# Mutating a minibinder against RecX

The target was the regulatory protein RecX from an Acidobacteriota bacterium.

Target sequence: MSSTLDRRRGRKTEPGGPCSLALRWLARRPLTEAEIRKRLAGKGFSAADADRTVDDLVGRRLLDDDALALDFVVLRSSRLRLGKGRLMRELEQRGVDAGVADRAYRQAVESGELDPENLLRESVARRLQRDRDPTAASSRRIYNALLRAGFPAAELYAELKRQRAALDYLAEY

Starting binder, 67 residues: NKLISELIGLLEDLIENIQLLIEFLKENAGDDDDDDDSSKIELKFYIEDIDEVYNEYVSVYKKYLKQ

This is the structural model for those sequences.
Amino acid sequence: MSSTLDRRRGRKTEPGGPCSLALRWLARRPLTEAEIRKRLAGKGFSAADADRTVDDLVGRRLLDDDALALDFVVLRSSRLRLGKGRLMRELEQRGVDAGVADRAYRQAVESGELDPENLLRESVARRLQRDRDPTAASSRRIYNALLRAGFPAAELYAELKRQRAALDYLAEY
Amino acid sequence: NKLISELIGLLEDLIENIQLLIEFLKENAGDDDDDDDSSKIELKFYIEDIDEVYNEYVSVYKKYLKQ
Repeated sequence: MSSTLDRRRGRKTEPGGPCSLALRWLARRPLTEAEIRKRLAGKGFSAADADRTVDDLVGRRLLDDDALALDFVVLRSSRLRLGKGRLMRELEQRGVDAGVADRAYRQAVESGELDPENLLRESVARRLQRDRDPTAASSRRIYNALLRAGFPAAELYAELKRQRAALDYLAEY
Repeated sequence: NKLISELIGLLEDLIENIQLLIEFLKENAGDDDDDDDSSKIELKFYIEDIDEVYNEYVSVYKKYLKQ
């Protein structure tokens, strides 16, 4: 009685229920707790079903927002040269708790997997290397591009100004 | 000419933003989920970056044509 009723209560395209469906999704890529809940809701499962499924997967260590956030921060900062602000916004949009995201970022910095000062310095240098005819407009454009990449405004401004001044001095020769 | 230099810089920025999008898509090419909203959310960030640079390019190009 109850096992048959539980399957029918799901009202879904997936006869194995919400846990089986979530496991198939997770087999393809890591997902956050929030993303699992959202996908289950989109398949017609109740919030109670989603909560039980997420709790089960977390207990089995098949969902782990801390591990996901750490991997995300390390990979995106190194591959895509994204600064802290962008990394935090993207994790938030994926439904990762702000405390979890901040902890993952601090852990990446403490372990040496992410060097924020060097990342900023290199990102500014790459942009300036291509700026063949420096103007106020080109400097503003570079600043805005790196601000969108998530680098903190004050540190970005100072680094851009420092490197620009060095290049202006060398160009006099 | 300052406007031409600015257009070149904007085109270089556009190319870089497109290259970043391509790199993102390559990372997600093996992840073929029908309902993957997280990839769509992240894709939006790259599209917005491209759109902003393109709009600035068009604005500067219009100034150049008015010379």

All structures and binding effects described here were computed, and none was measured.

## G9A/E52D

The starting binder, the first running best, could not be placed reliably on RecX, so its residues had no assignable partners. This variant added a methyl group to its Gly9 in helix 1 and shortened Glu52 in helix 2. The prediction put it behind the running best. Its placement was also uncertain, leaving no contacts to explain the decline.

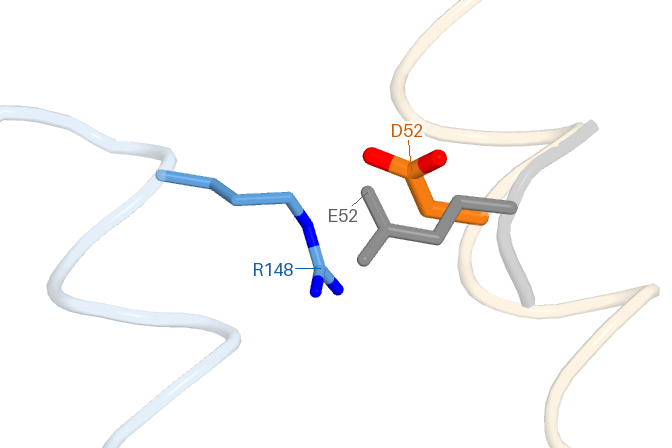
E52D near target Arg148, with the old side chain in gray, the new one in orange and target residues in blue. In every panel, a dashed line is a polar contact in that particular model; only those that persist from model to model count as bonds in the text.

## D35E/Y46E

Binder Asp35 in the loop and Tyr46 in helix 2, neither with known partners, both became glutamate. The predicted consequence for binding was impairment. Losing an aromatic ring may have mattered, but no dependable binding mode emerged to support that idea.

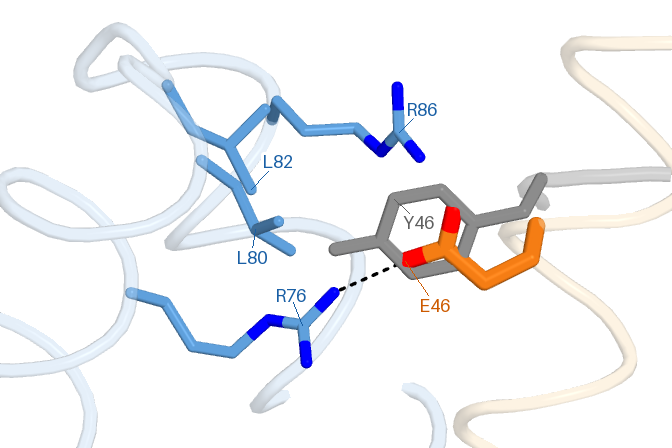
Y46E near target Arg76, Leu80, Leu82 and Arg86.

## D13Q/N28W

In helix 1 of the still unplaced binder, Asp13 lost its charge and Asn28 became a bulky tryptophan. Predicted recognition of the target was about equal to that of the running best. Neither new side chain found a definite partner.

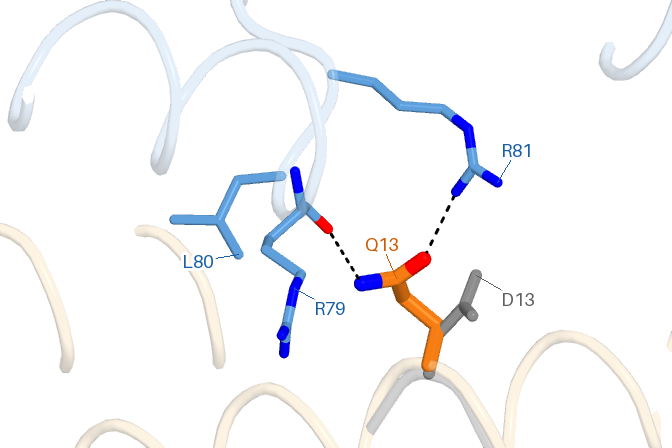
D13Q near target Arg79, Leu80 and Arg81, with the old binder superimposed on the new pose.

## E42D/F45V

Two helix 2 side chains without established contacts were made smaller, Glu42 keeping its charge and Phe45 giving up its ring. The variant's modelled binding paralleled the running best. With the interface still undefined, this said little about either position.

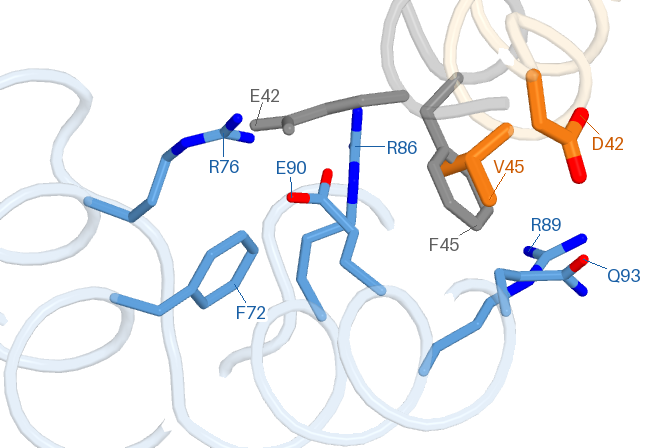
E42D/F45V near target Arg86, Arg89, Glu90 and Gln93.

## E16D/E23Q

In helix 1, binder Glu16 was shortened and Glu23 was neutralized; neither had an identifiable partner. The variant was expected to come out level with the running best. Its position on RecX remained unresolved.

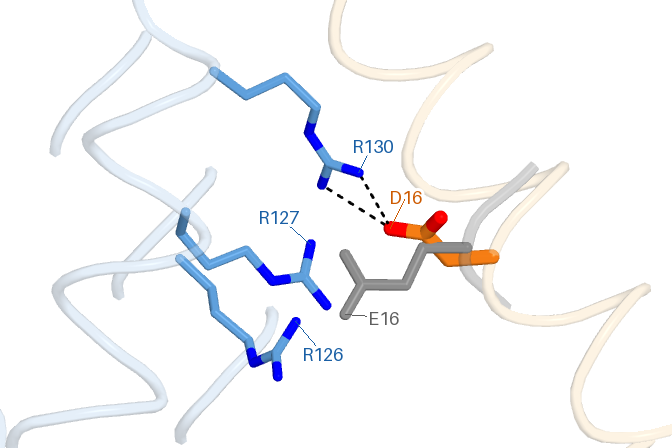
E16D near target Arg126, Arg127 and Arg130.

## E52D/E56Y

The shortening of binder Glu52 was now paired with a tyrosine in place of Glu56, one turn along helix 2 and likewise without known contacts. What followed in the calculation was weaker binding, again with no settled placement. Both variants containing Asp52 had fallen behind, although neither isolated it.

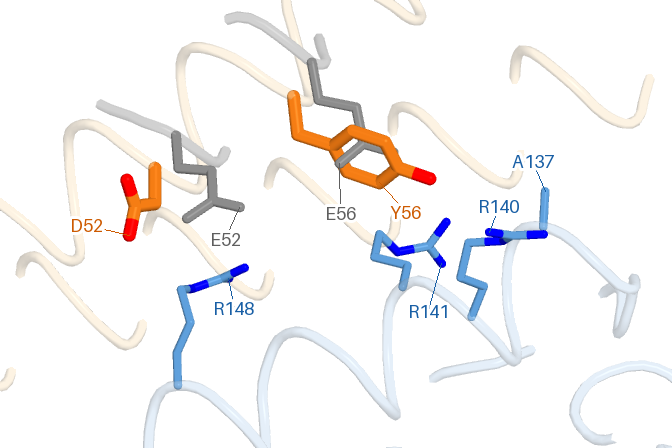
E52D/E56Y near target Ala137, Arg140, Arg141 and Arg148.

## D13Y/S38R

Binder Asp13 became tyrosine and Ser38, early in helix 2, became arginine, neither having had a defined partner. Predicted recognition was poorer than in the running best. No reliable contacts appeared, but the added net positive charge may have suited the arginine-rich target badly.

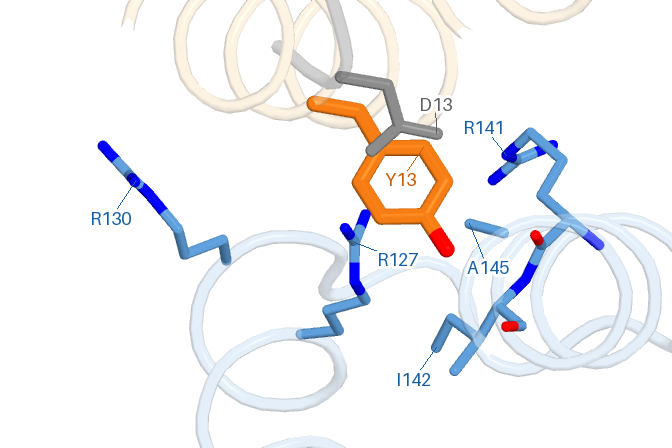
D13Y near target Arg127, Arg130 and Arg141.

## N28Y/E42I

Binder Asn28, at the end of helix 1, became tyrosine, and Glu42 in helix 2 became isoleucine. Neither original residue had assignable contacts. The variant's predicted binding far outperformed the running best, and both mutations were carried forward.

The binder now took up a definite position. Tyr28 lay against target Arg29, and Ile42 nestled against target Glu90, Gln93 and Arg94. These polar side chains have hydrocarbon stretches that a nonpolar group can cover. Isoleucine may also have relieved repulsion from Glu90, which the earlier Asp42 would have retained. The contributions of the two mutations could not be separated.

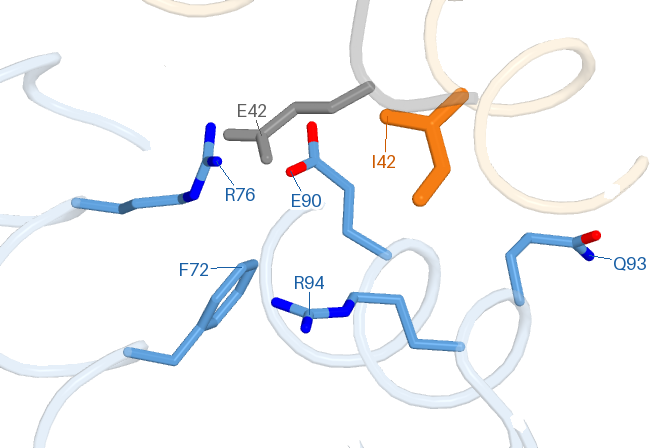
E42I near target Glu90, Gln93 and Arg94.

## E6M/D34V

In the new running best, Glu6 in helix 1 grazed target Ala137, while loop residue Asp34 formed salt bridges with target Arg29 and Arg39. With both made nonpolar, the variant was predicted to finish level with the running best and was not kept.

Met6 had no consistent partner, and Val34 only brushed the arginines. Binder Glu12 and Glu16 also lost salt bridges, while binder Tyr46 gained contact with target Leu80. The lost ion pairs may have been worth little, as is common when they are exposed to water.

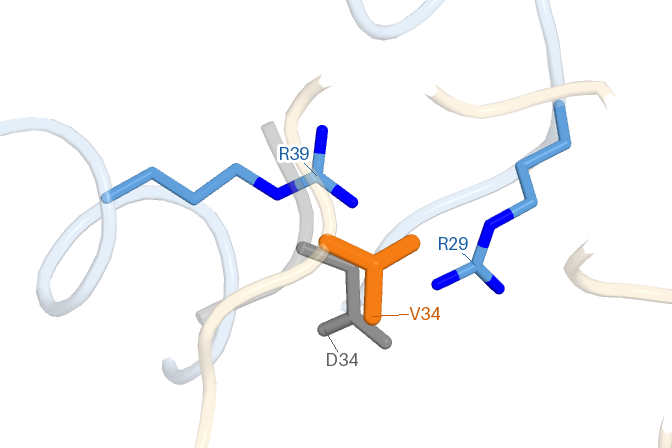
D34V near target Arg29 and Arg39.

## G9P/Y28Q

Binder Gly9, which skimmed target Arg141, became proline, and Tyr28, resting on target Arg29, became glutamine. Binding was predicted to suffer.

Pro9 made only glancing contact with target Arg130, as did Gln28 with Arg29, although binder Tyr46 again reached target Leu80. Proline could have distorted helix 1, and glutamine offered no ring to lay against arginine. Either could account for the decline.

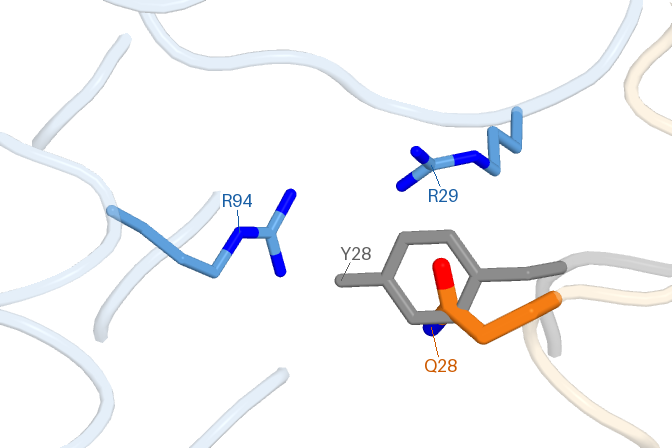
Y28Q near target Arg29 and Arg94.

## Y46R/E56Q

Binder Tyr46 hydrogen-bonded to target Arg76 and Glu90 and pressed against Arg86 and Glu90, while binder Glu56 leaned on target Arg141. With arginine and glutamine in their places, modelled recognition was far poorer than in the running best.

The binder no longer had a dependable position. Arg46 plausibly brought positive charge too close to the target's arginines. Since Glu46 had also accompanied a decline, the tyrosine itself may have mattered, though both replacements came with second mutations.

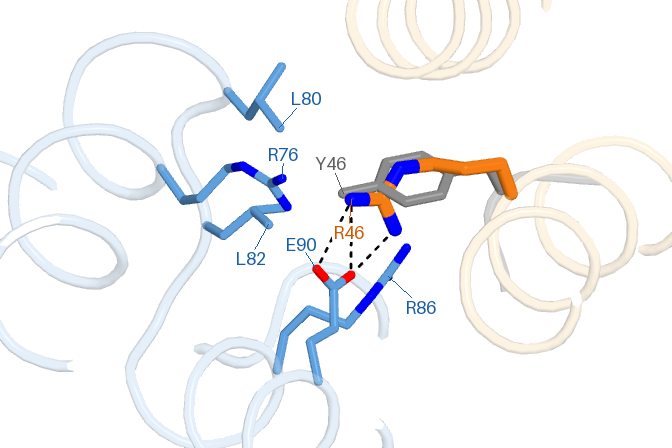
Y46R near target Arg76, Leu80, Arg86 and Glu90.

## D35Y/D49W

Binder Asp35 in the loop made slight contact with target Arg39, whereas Asp49 in helix 2 formed salt bridges with target Arg86 and Arg148. Both became aromatic. The variant's computed binding underperformed the running best by a wide margin.

No clear binding mode survived. D49W was the likelier cause, because it removed a charge linking separate target helices and added considerable bulk.

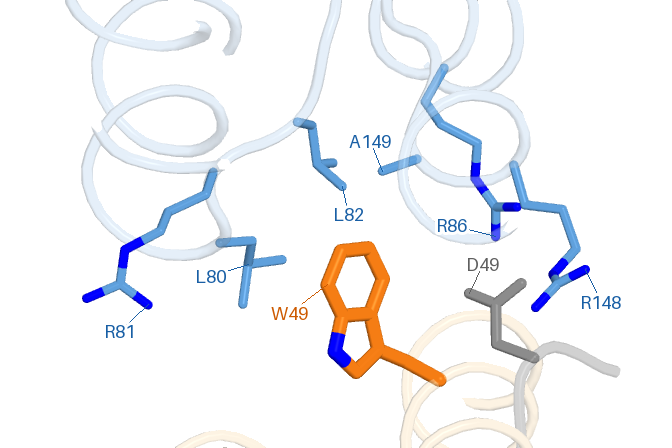
D49W near target Leu82, Arg86 and Arg148.

## D33E/D49L

Binder Asp33 in the loop lay against target Trp25, hydrogen-bonded to it and paired with target Lys43. It was lengthened to glutamate, while Asp49, the partner of Arg86 and Arg148, became leucine. The variant was expected to fall far behind the running best.

Placement again became unreliable. Leucine is much closer to aspartate in size than tryptophan is, which suggested that lost charge mattered more than bulk at position 49.

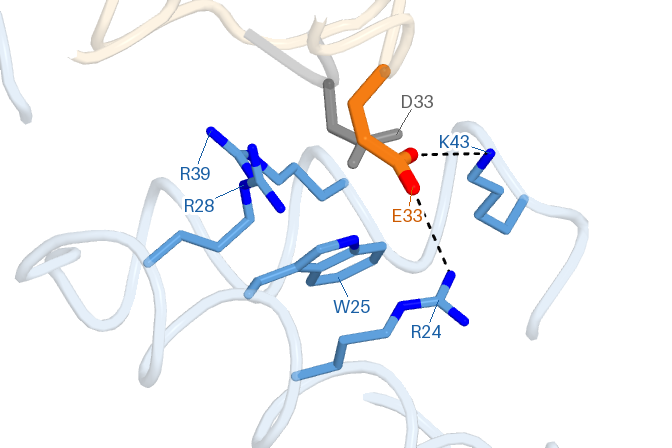
D33E near target Trp25, Arg28, Arg39 and Lys43.

## E12F/E52F

Binder Glu12 and Glu52 lay along target Arg130 and Arg148, respectively, and formed salt bridges with them. Both became phenylalanine. The calculation showed no net effect on binding, and the running best stood.

Each ring stayed against the same arginine, although binder Glu16 lost its bridge to target Arg127 and binder Glu56 left target Arg141. An aromatic face can interact favorably with arginine, which may have compensated for the missing charges.

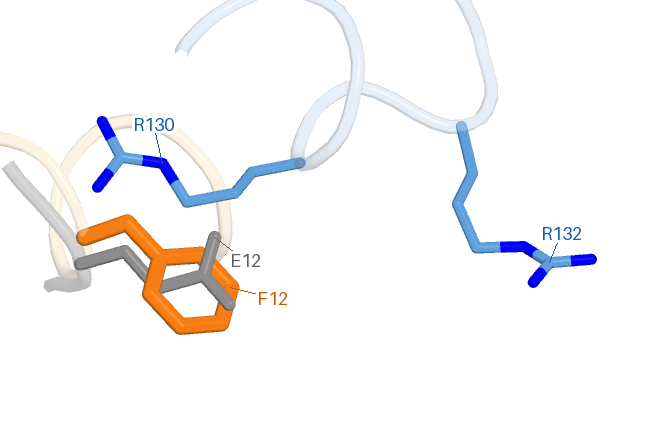
E12F near target Arg130 and Arg132.

## D13Y/D49V

Binder Asp13, salt-bridged to target Arg127, Arg130 and Arg141, became tyrosine. Asp49, bridged to target Arg86 and Arg148, became valine. Predicted recognition was much poorer than in the running best.

The complex lost its defined arrangement. Large, medium and small nonpolar residues at position 49 had now all accompanied steep declines, pointing to a need for the carboxylate. Tyr13, present in an earlier decline too, may have added to the damage.

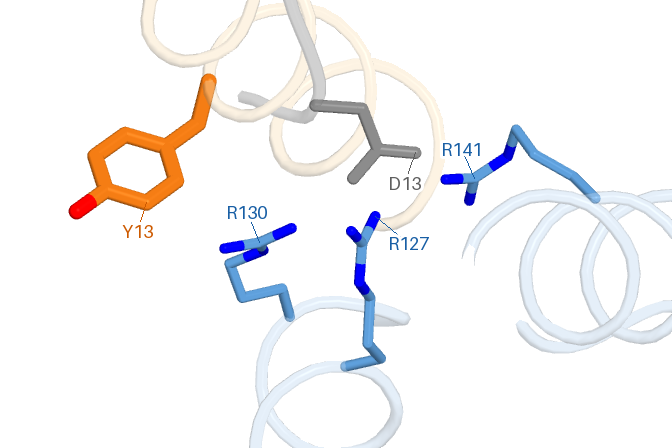
D13Y near target Arg127, Arg130 and Arg141, with the variant superimposed on the earlier design's pose.

## D33E/E52Y

Binder Asp33, the partner of target Trp25 and Lys43, was again lengthened, while Glu52, paired with target Arg148, became tyrosine. The variant's predicted binding paralleled the running best, and it was not kept.

Glu33 retained the Trp25 contact and the Lys43 salt bridge but lost the hydrogen bond. Tyr52 rested on target Arg148 and Asn144 and hydrogen-bonded to the latter. Binder Glu12 lost its bridge to target Arg130, and binder Glu56 its contact with target Arg141. The tolerance of Glu33 here implicated Leu49 in the D33E/D49L result.

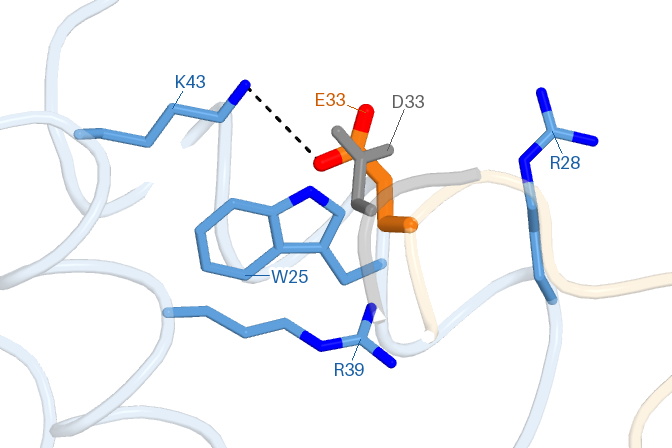
D33E near target Trp25, Arg28, Arg39 and Lys43.

## E6D/V53H

Binder Glu6 and Val53 made marginal contact with target Ala137 and Arg148, respectively. With aspartate and histidine substituted, the variant was predicted to come out behind the running best.

Asp6 gained a salt bridge with target Arg141, His53 hydrogen-bonded to Arg148, and binder Asp13 moved against target Arg127. However, Asp13 lost its own bridge to Arg141, and binder Glu12 lost its bridge to target Arg130. Asp6 may merely have competed for an arginine already engaged, but the contacts did not clearly explain the decline.

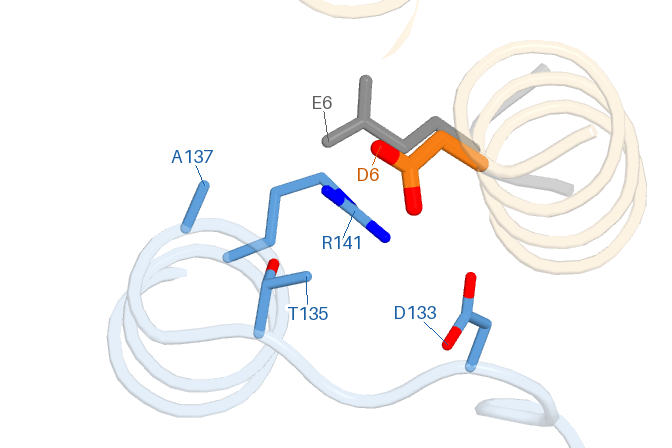
E6D near target Asp133, Ala137 and Arg141.

## S5N/L20N

In helix 1, binder Ser5 just reached target Asp133, and Leu20 sat against target Leu80. Both became asparagine. What followed was a large predicted enhancement of binding, and this variant became the running best.

Asn5 fitted against the target loop at Arg132 and Asp133, hydrogen-bonding to Asp133. Asn20 kept the Leu80 contact and added a hydrogen bond to its backbone. Binder Lys2, Asp13 and Tyr46 gained contacts with target Asp133, Arg127 and Leu80, respectively, while the Glu12–Arg130 and Glu16–Arg127 salt bridges were lost. The amides may have fixed helix 1 at two well-separated points, though neither was tried alone.

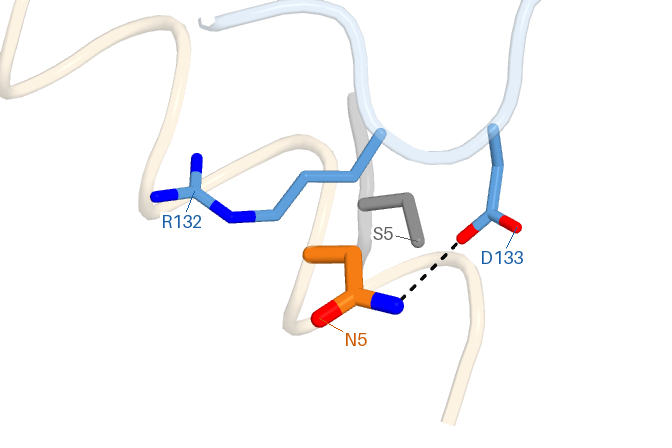
S5N near target Arg132 and Asp133.

## S38T/I42K

Binder Ser38 touched target Gln93 and hydrogen-bonded to its backbone, and Ile42 covered target Glu90, Gln93 and Arg94. With threonine and lysine in these positions, predicted recognition was far poorer than in the running best.

Thr38 lost the hydrogen bond and only grazed target Glu35 and Lys38. Lys42 paired with Glu35 and still touched Arg94, but its charge sat close to both Arg94 and Arg29. Binder Glu16 regained target Arg127, while Lys2, Asn5 and Asp13 each lost a contact. Repulsion and the loss of the Gln93 anchor probably outweighed the added salt bridges.

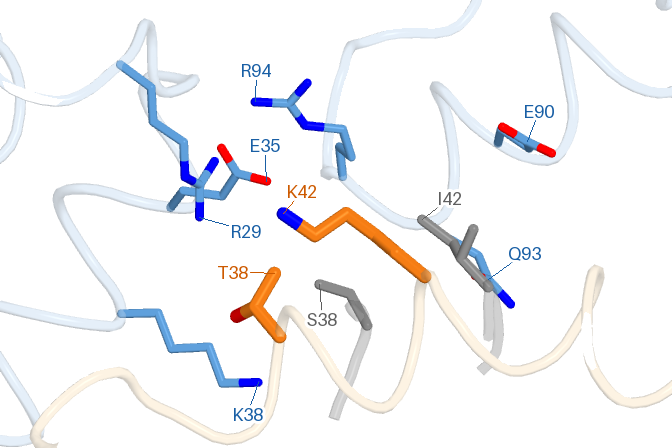
S38T/I42K near target Arg29, Glu35, Glu90, Gln93 and Arg94.

## The final design

The best design overall carried S5N/L20N/N28Y/E42I. It was predicted to bind far better than the starting binder, with a confidently modelled interface.

Final sequence: NKLINELIGLLEDLIENIQNLIEFLKEYAGDDDDDDDSSKIILKFYIEDIDEVYNEYVSVYKKYLKQ

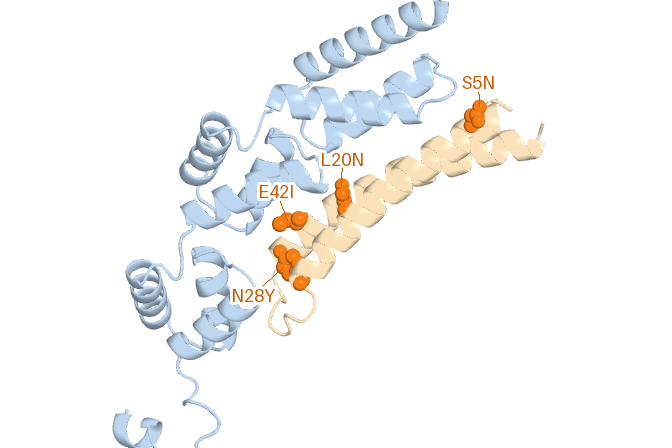
The final complex, with the target in pale blue, the binder in pale orange and side chains that differ from the start as orange spheres.

## What RecX wants from a binder

The predictions favored acidic groups placed against this arginine-rich surface. The strongest case was binder Asp49, between target Arg86 and Arg148. In the final model, binder Asp13 and Glu16 also engaged the target helix bearing Arg126, Arg127 and Arg130, while the acidic binder loop met target Arg29, Lys38, Arg39 and Lys43. Some charges appeared exchangeable: aromatic rings were tolerated at binder positions 12 and 52, valine at 34 and glutamate at 33.

The favored design also had close, uncharged contacts. Binder Ile42, Phe45 and Tyr46 covered the target helix around Glu90, and Tyr28 lay against target Arg29. Small polar side chains supplied hydrogen bonds, from binder Asn5 to target Asp133, Asn20 to the Leu80 backbone and Ser38 to the Gln93 backbone.

The predictions argued against nonpolar residues at binder position 49, positive charge at 38, 42 or 46, tyrosine at 13 and proline within helix 1. Because every variant changed two residues, these preferences remained inferences from paired mutations.